# Fitting a minibinder to a helical face of a TetR family protein

How does a small protein cover a greasy surface bordered by charges? That is the problem posed by this target, a TetR family transcriptional regulator C-terminal domain-containing protein from Staphylococcus. Its helices present leucine, isoleucine and cysteine beside arginine, lysine and glutamate, and burying the first group risks stripping water from the second.

All structures and binding effects here are computed predictions, and they may be mistaken.

Target sequence: MGHLFRCISCLNQVIFAKNEIYCINEKKSLAMINEFPIKPKNYKNRIDNIVSSLSMDEYKTKQSIEELRKIIEETNRL

Starting binder, 72 residues: MTPEEEIRRLLKRVRAKGGSIEDFAKVVLKNLLAEFDALEEIVNVRSSSDFSEEKLDAAKERAIERIRKAAQ

Backbone model:
């Protein structure tokens, strides 16, 4: 679980950097990113879904890992 | 340490070296990929048919090393 939150924190920082903004306080990062022009499609909803379902069962966990991989790949292409 | 505190440490280190926001993003991306690889490995171990606590402990040790190397 700790690695998931570190992934999300890193993702948020990469997205902020792509929008040329330093984000030091991350409490509202997902809400702020929703207003950004440069971001993965449906980013906040996709992240919220991953967090809620990662530890549920083997199938949903594997789906969440693959969705996270997609988001990482999309973020890298921004 | 919280993910936020870790990010602040990375930002401070990059800024101390005179790095740009692009340089910061590259460092963070390297850390992101290491964290994701660690997460995926741990999930795979937990879901394997031959799961054992020893295998989980070994995956956690490999995760620590991945992240340490990415932070170098």
């Amino acid at each position: 679980m700790g690695h998931l939150f570190r992934c999300i924190s890193c993702l948020n920082q990469v997205i902020f950097a792509k929008n040329e903004i330093y984000c030091i306080n991350e409490k509202k990062s997902l809400a702020m990113i929703n207003e950004f022009p440069i971001k993965p499609k449906n980013y906040k909803n996709r992240i919220d879904n991953i967090v809620s379902s990662l530890s549920m069962d083997e199938y949903k966990t594997k789906q969440s890992i693959e969705e996270l991989r997609k988001i990482i790949e999309e973020t890298n292409r921004l | 340490m919280t993910p936020e505190e870790e990010i602040r440490r990375l930002l401070k280190r990059v800024r101390a070296k005179g790095g740009s926001i692009e340089d910061f993003a590259k460092v963070v991306l390297k850390n992101l990929l290491a964290e994701f690889d660690a997460l995926e490995e741990i999930v795979n171990v937990r879901s394997s048919s031959d799961f054992s606590e020893e295998k989980l402990d070994a995956a956690k040790e490999r995760a620590i090393e991945r992240i340490r190397k990415a932070a170098q």

The binder lays its second helix across the site, with its first helix alongside. A script picks the changes, all of them in the binder. Each variant is built on and compared with the reference, the best design so far.

## Variant 1

Q: What does F24L + F36L + E40N do?

A: It is predicted to be strongly deleterious. Binder Leu36 keeps the phenylalanine's partners, target Ile65, Leu68, Arg69 and Ile72, but position 40 loses its salt bridge to Arg69 and position 24 its faint contact. The whole binder shifts, so blame is hard to assign.

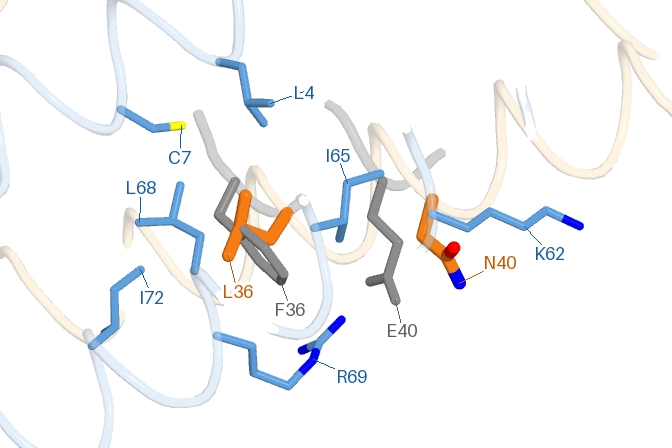
F36L and E40N near target Ile65 and Arg69, with old side chains gray, new ones orange and target residues blue. Here and below, any dashes link polar atoms that lie close in one sampled model; only those that persist from model to model count as bonds in the text.

## Variant 2

Q: How does R8F + S20M + I42Q fare?

A: It underperforms badly in silico. All three positions only graze the target beforehand, and binder Ile7 now loses target Gln13. Such modest contact changes do not explain so large a drop.

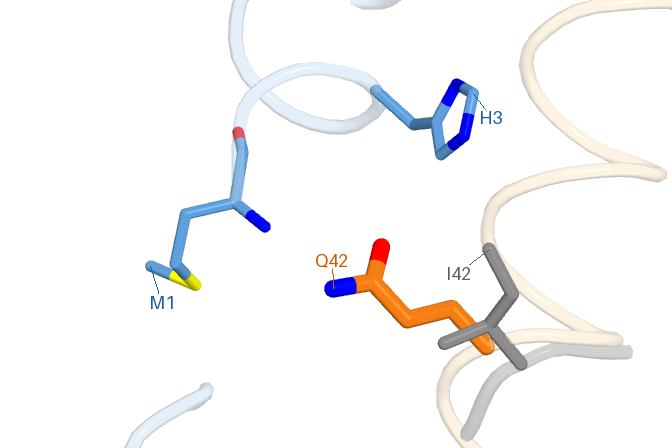
I42Q beside target Met1 and His3.

## Variant 3

Q: What follows from E4G + F24M + A25F?

A: The predicted effect is deleterious. Binder Gly4 replaces a like-charge clash with target Glu26 by a backbone hydrogen bond, and Phe25 reaches target Val14 and Lys18. However, binder Ile21 loses target Ala17 and Glu20, perhaps because the new ring pushes it away.

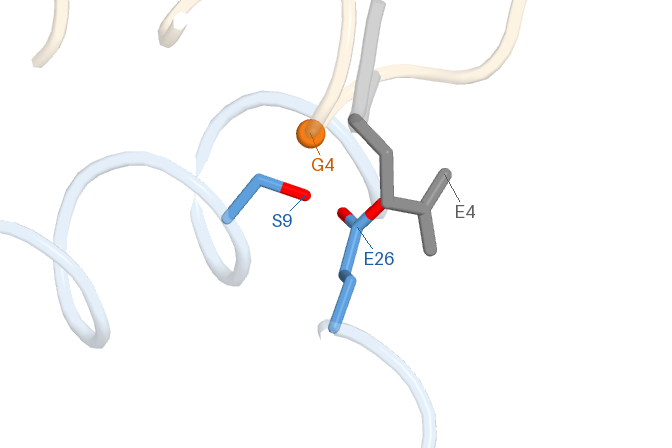
E4G with target Ser9 and Glu26.

## Variant 4

Q: What about L32F + L33F + E40G?

A: This is predicted to be neutral. Binder Phe32 adds target Leu68 to the leucine's contacts, and Phe33 rests on target Ile72. Gly40 gives up the salt bridge, which is either dispensable or offset by the added packing.

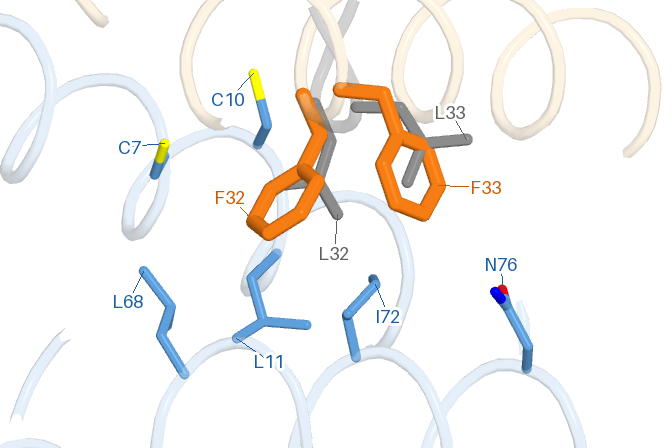
L32F and L33F near target Cys7, Cys10, Leu11, Leu68 and Ile72.

## Variant 5

Q: How does L11M + I21L + L39N compare?

A: It is strongly deleterious in silico, and no reliable pose emerges. All three original residues touch the target. Putting polar asparagine where binder Leu39 meets target Leu4 and Ile65 is one plausible cause.

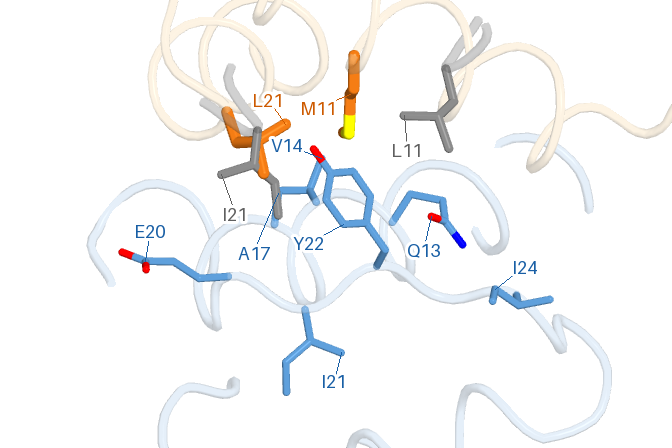
I21L and L11M near target Ala17, Glu20, Ile21 and Tyr22.

## Variant 6

Q: What happens with A25P + L32F + L33Q?

A: It underperforms severely in silico, leaving the binder's placement uncertain. Since variant 4 tolerates Phe32, suspicion falls on the other changes, especially proline, which interrupts a helix's backbone hydrogen bonding.

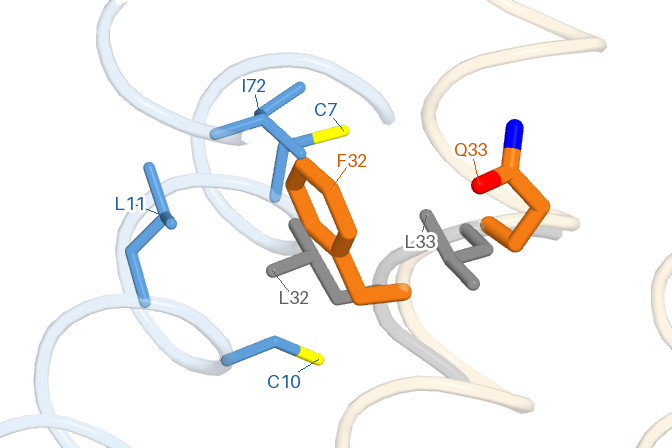
L32F and L33Q with target Cys7, Cys10, Leu11 and Ile72.

## Variant 7

Q: Where does L11A + V28A + F36L land?

A: It is predicted to be deleterious. Binder Ala11 loses target Tyr22, Ala28 only brushes target Cys10 and Val14, and Leu36 trades target Ile72 for Cys7. Shrinking three hydrophobic side chains probably leaves the interface underfilled.

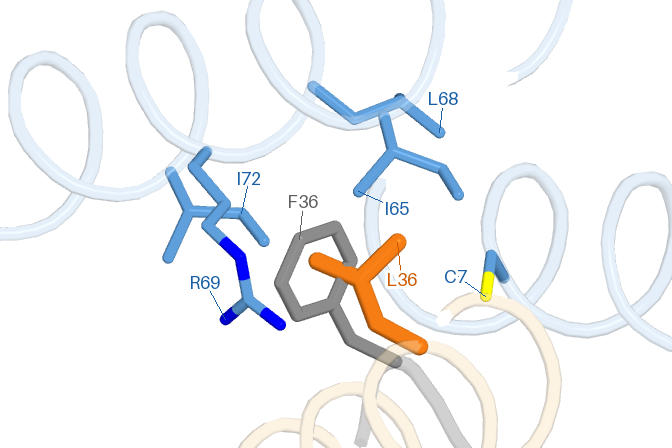
F36L among target Cys7, Ile65, Leu68, Arg69 and Ile72.

## Variant 8

Q: What does L11R + E22Q + S47L do?

A: It outperforms in silico and becomes the reference. Binder Arg11 still lies against target Tyr22, while Gln22 gains a hydrogen bond to the backbone of target Ala17. Leu47 extends the serine's contact with target Glu58 to Thr61 and Lys62. Any of these could contribute.

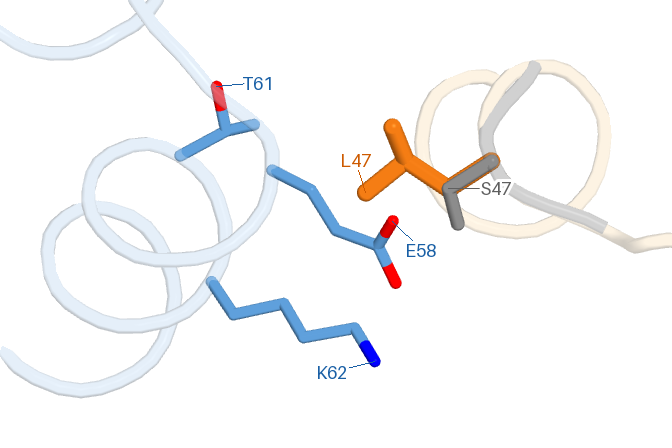
S47L against target Glu58, Thr61 and Lys62.

## Variant 9

Q: How does N31L fare alone?

A: It is predicted to be beneficial and is carried forward. The binder's asparagine hardly reaches target Cys10, whereas leucine sits against it, and binder Glu35 forms a salt bridge with target Arg6. Cysteine is fairly nonpolar, so it probably suits a hydrocarbon neighbor better than an amide.

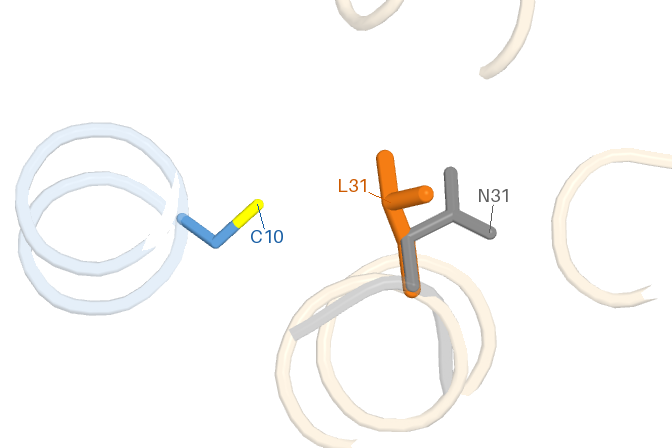
N31L beside target Cys10.

## Variant 10

Q: What comes of R15K + F24W + L29N?

A: The result is neutral in silico. Binder Lys15 settles against target Tyr22, Trp24 adds target Gln13, and Asn29 swaps packing on target Asn76 for a hydrogen bond. Extra contacts here bring no net predicted gain.

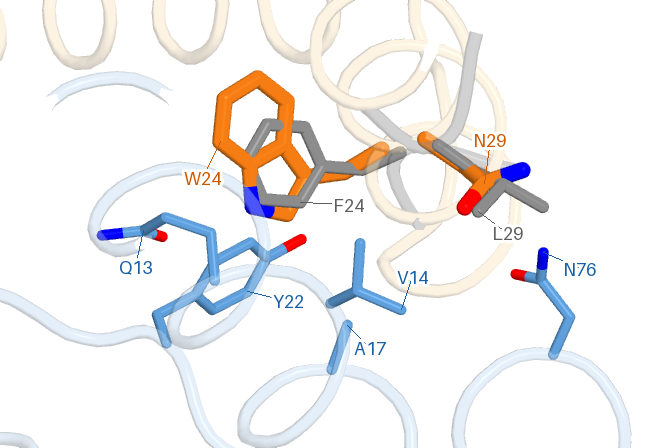
F24W and L29N with target Gln13, Tyr22 and Asn76.

## Variant 11

Q: What is the effect of L32A?

A: It is predicted to be neutral. Binder position 32 keeps target Leu11 but loses Cys7, Cys10 and Ile72. Binder Leu33 and Glu35 pick up Ile72 and Cys7 respectively, which may compensate.

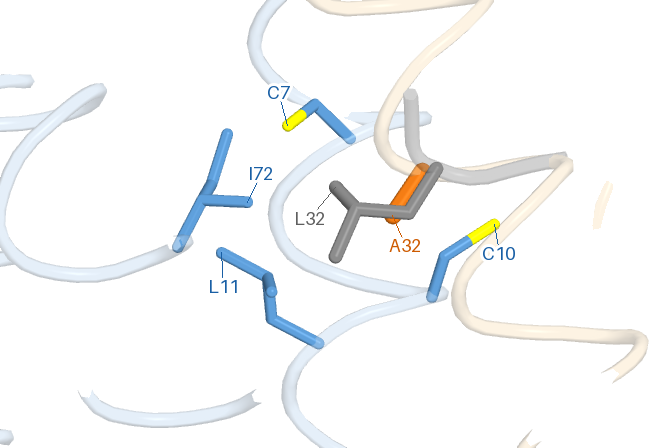
L32A facing target Cys7, Cys10, Leu11 and Ile72.

## Variant 12

Q: And F51Y?

A: The prediction is neutral. Neither ring makes lasting target contact from this binder loop, so the added hydroxyl has no evident partner.

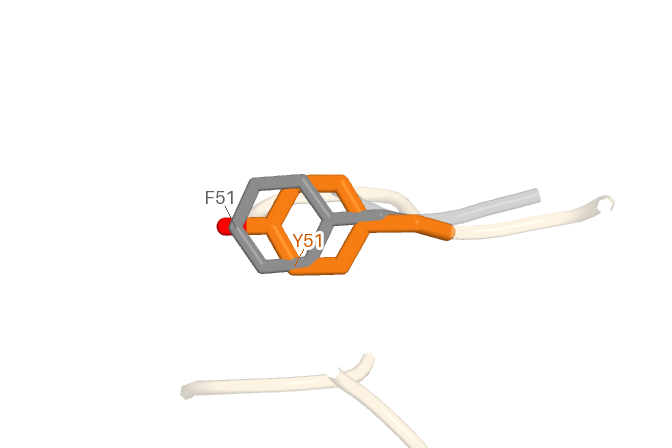
F51Y, with no target residue close enough to draw.

## Variant 13

Q: How does I7Q + I21K + I67S perform?

A: It underperforms in silico. Binder Gln7 hydrogen-bonds to target Ser9 and Gln13, and Lys21 retains the isoleucine's partners, but the salt bridge from binder Glu35 disappears. Partly burying a charge may be costly, and Ser67 could weaken the binder's own packing.

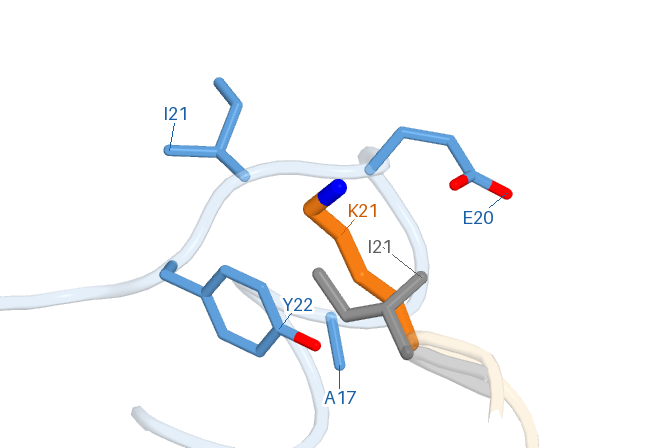
I21K against target Ala17, Glu20, Ile21 and Tyr22.

## Variant 14

Q: What about F36Y + V43F + I67Q?

A: This set is predicted to be deleterious. Binder Tyr36 adds a hydrogen bond to the backbone of target Ile65, and Phe43 reaches target Lys62. Binder Leu47 meanwhile loses target Thr61 and Lys62, suggesting crowding by the new ring at 43.

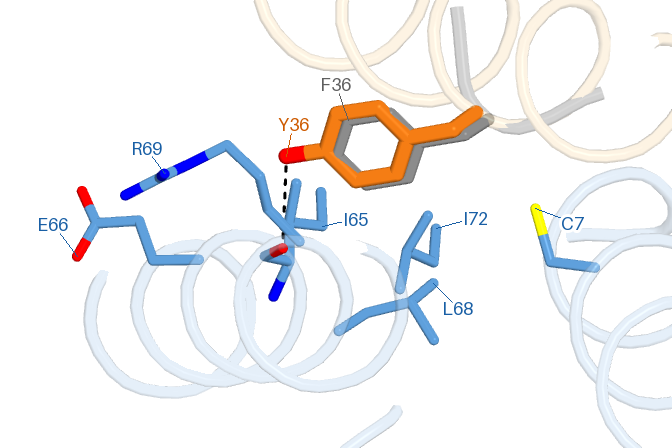
F36Y among target Ile65, Leu68, Arg69 and Ile72.

## Variant 15

Q: What follows from I21L + F36I + L47R?

A: It underperforms by a wide margin in silico. Binder Leu21 and Ile36 keep their predecessors' partners, though perhaps with a poorer fit. Arg47 abandons target Glu58, Thr61 and Lys62 for Tyr59, and binder Gln22 loses a hydrogen bond to target Glu20.

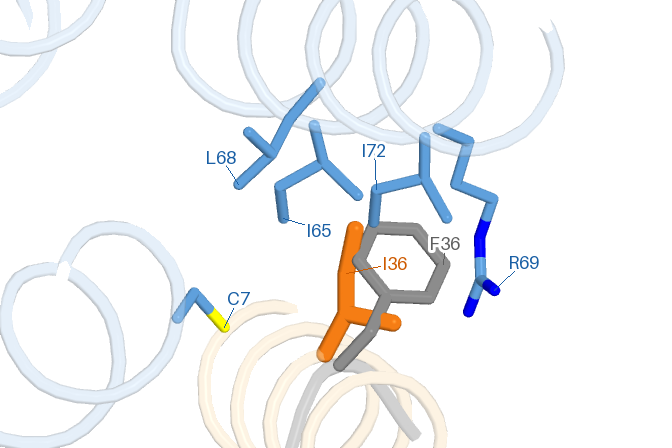
F36I with target Ile65, Leu68, Arg69 and Ile72.

## Variant 16

Q: How does R11L + L32A + L47S compare?

A: It is neutral in silico. Binder Leu11 still meets target Tyr22, Ala32 behaves as before, and Ser47 hydrogen-bonds to target Lys62. Undoing two changes from variant 8 costs little, hinting that binder Gln22 matters, although it is never tested alone.

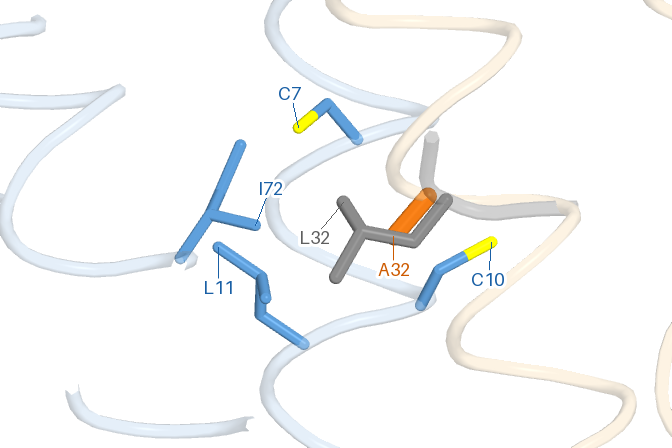
L32A near target Cys7, Cys10, Leu11 and Ile72.

## Variant 17

Q: What happens with I21V + Q22M + L39E?

A: The predicted effect is strongly deleterious. Binder Val21 retains only target Ala17, and Met22 cannot make the glutamine's hydrogen bonds. Glu39 bonds to the backbone of target Met1 but puts a charge against target Leu4 and Ile65. Each is a plausible liability.

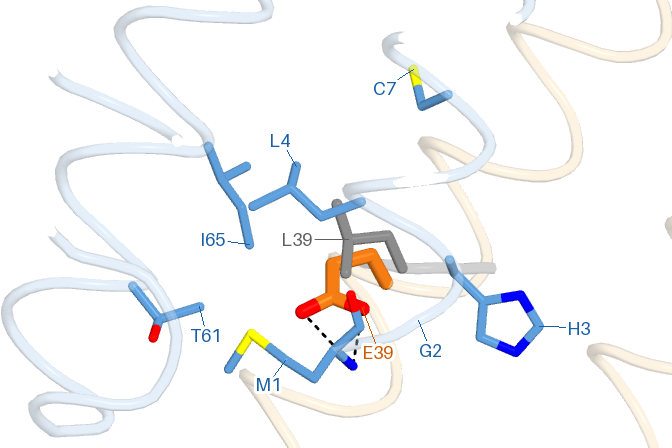
L39E with target Met1, His3, Leu4 and Ile65.

## Variant 18

Q: What does P3V + L32A + A38S do?

A: It is predicted to be beneficial and becomes the reference. Binder Val3 and Ser38 keep their positions' partners, target Arg6 and His3, while Ala32 again touches only target Leu11. L32A alone is neutral, so the other changes or the combination presumably help, though the contacts do not show how.

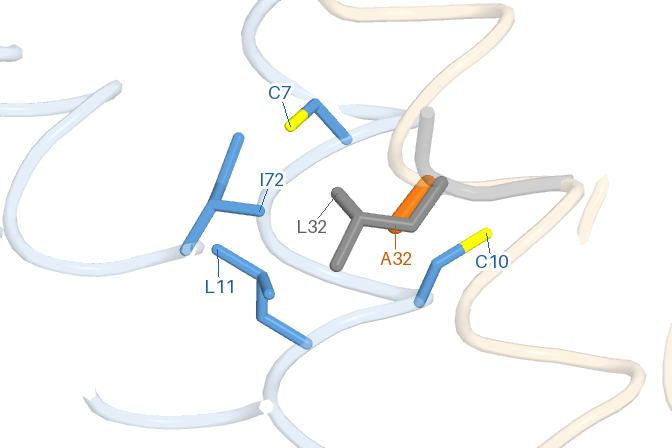
L32A alongside target Cys7, Cys10, Leu11 and Ile72.

## Variant 19

Q: Where does E40L + L47F + D50G land?

A: It comes out neutral in silico. Binder Leu40 loses both the salt bridge to target Arg69 and the repulsion from Glu66, which may cancel. Phe47 keeps target Glu58 and exchanges Lys62 for Asp57 and Thr61, while position 50 stays out of contact.

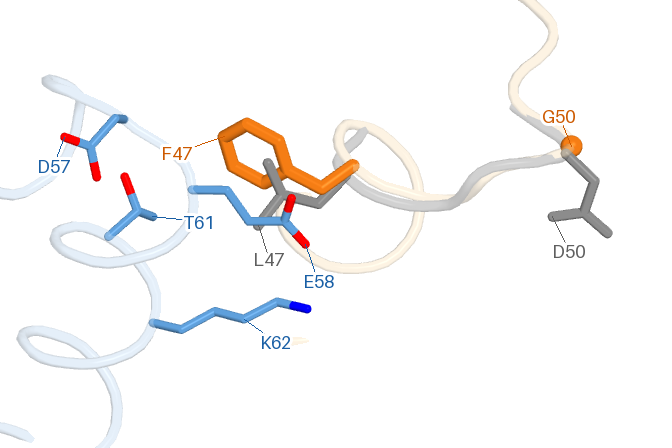
L47F and D50G near target Asp57, Glu58, Thr61 and Lys62.

## What this target wants

The best design is variant 18, which far outperforms the start in silico and has a confidently modelled interface. It carries P3V + L11R + E22Q + N31L + L32A + A38S + S47L.

Final sequence: MTVEEEIRRLRKRVRAKGGSIQDFAKVVLKLALAEFDSLEEIVNVRLSSDFSEEKLDAAKERAIERIRKAAQ

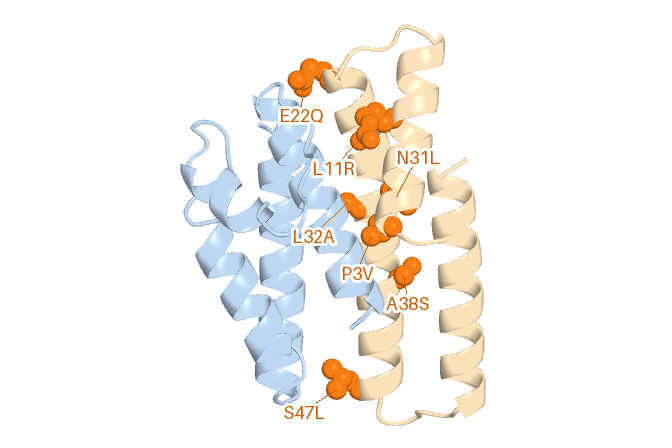
The final complex, with the target pale blue, the binder pale orange and changed side chains as orange spheres.

The predictions favor a hydrophobic stripe along the binder's second helix: Ile21 by target Ala17 and Tyr22, Val28 on Cys10 and Val14, Phe36 among Ile65, Leu68 and Ile72, Leu39 on Leu4 and Ile65, and Val43 on Thr61 and Ile65. Every variant altering one of these underperforms, though always with other changes present. The cleanest evidence supports leucine at binder position 31, against target Cys10.

Around that stripe, the models favor polar partners: binder Gln22 for target Glu20 and the Ala17 backbone, and binder Glu35 for target His3 and Arg6. Binder positions 11, 32, 40 and 47 look more forgiving, each accepting quite different side chains.

The predictions argue against polar or charged residues at binder positions 21 and 39, replacing Phe36, and proline or bulk at 25. They also caution against judging by contacts alone, since several underperforming variants gain hydrogen bonds.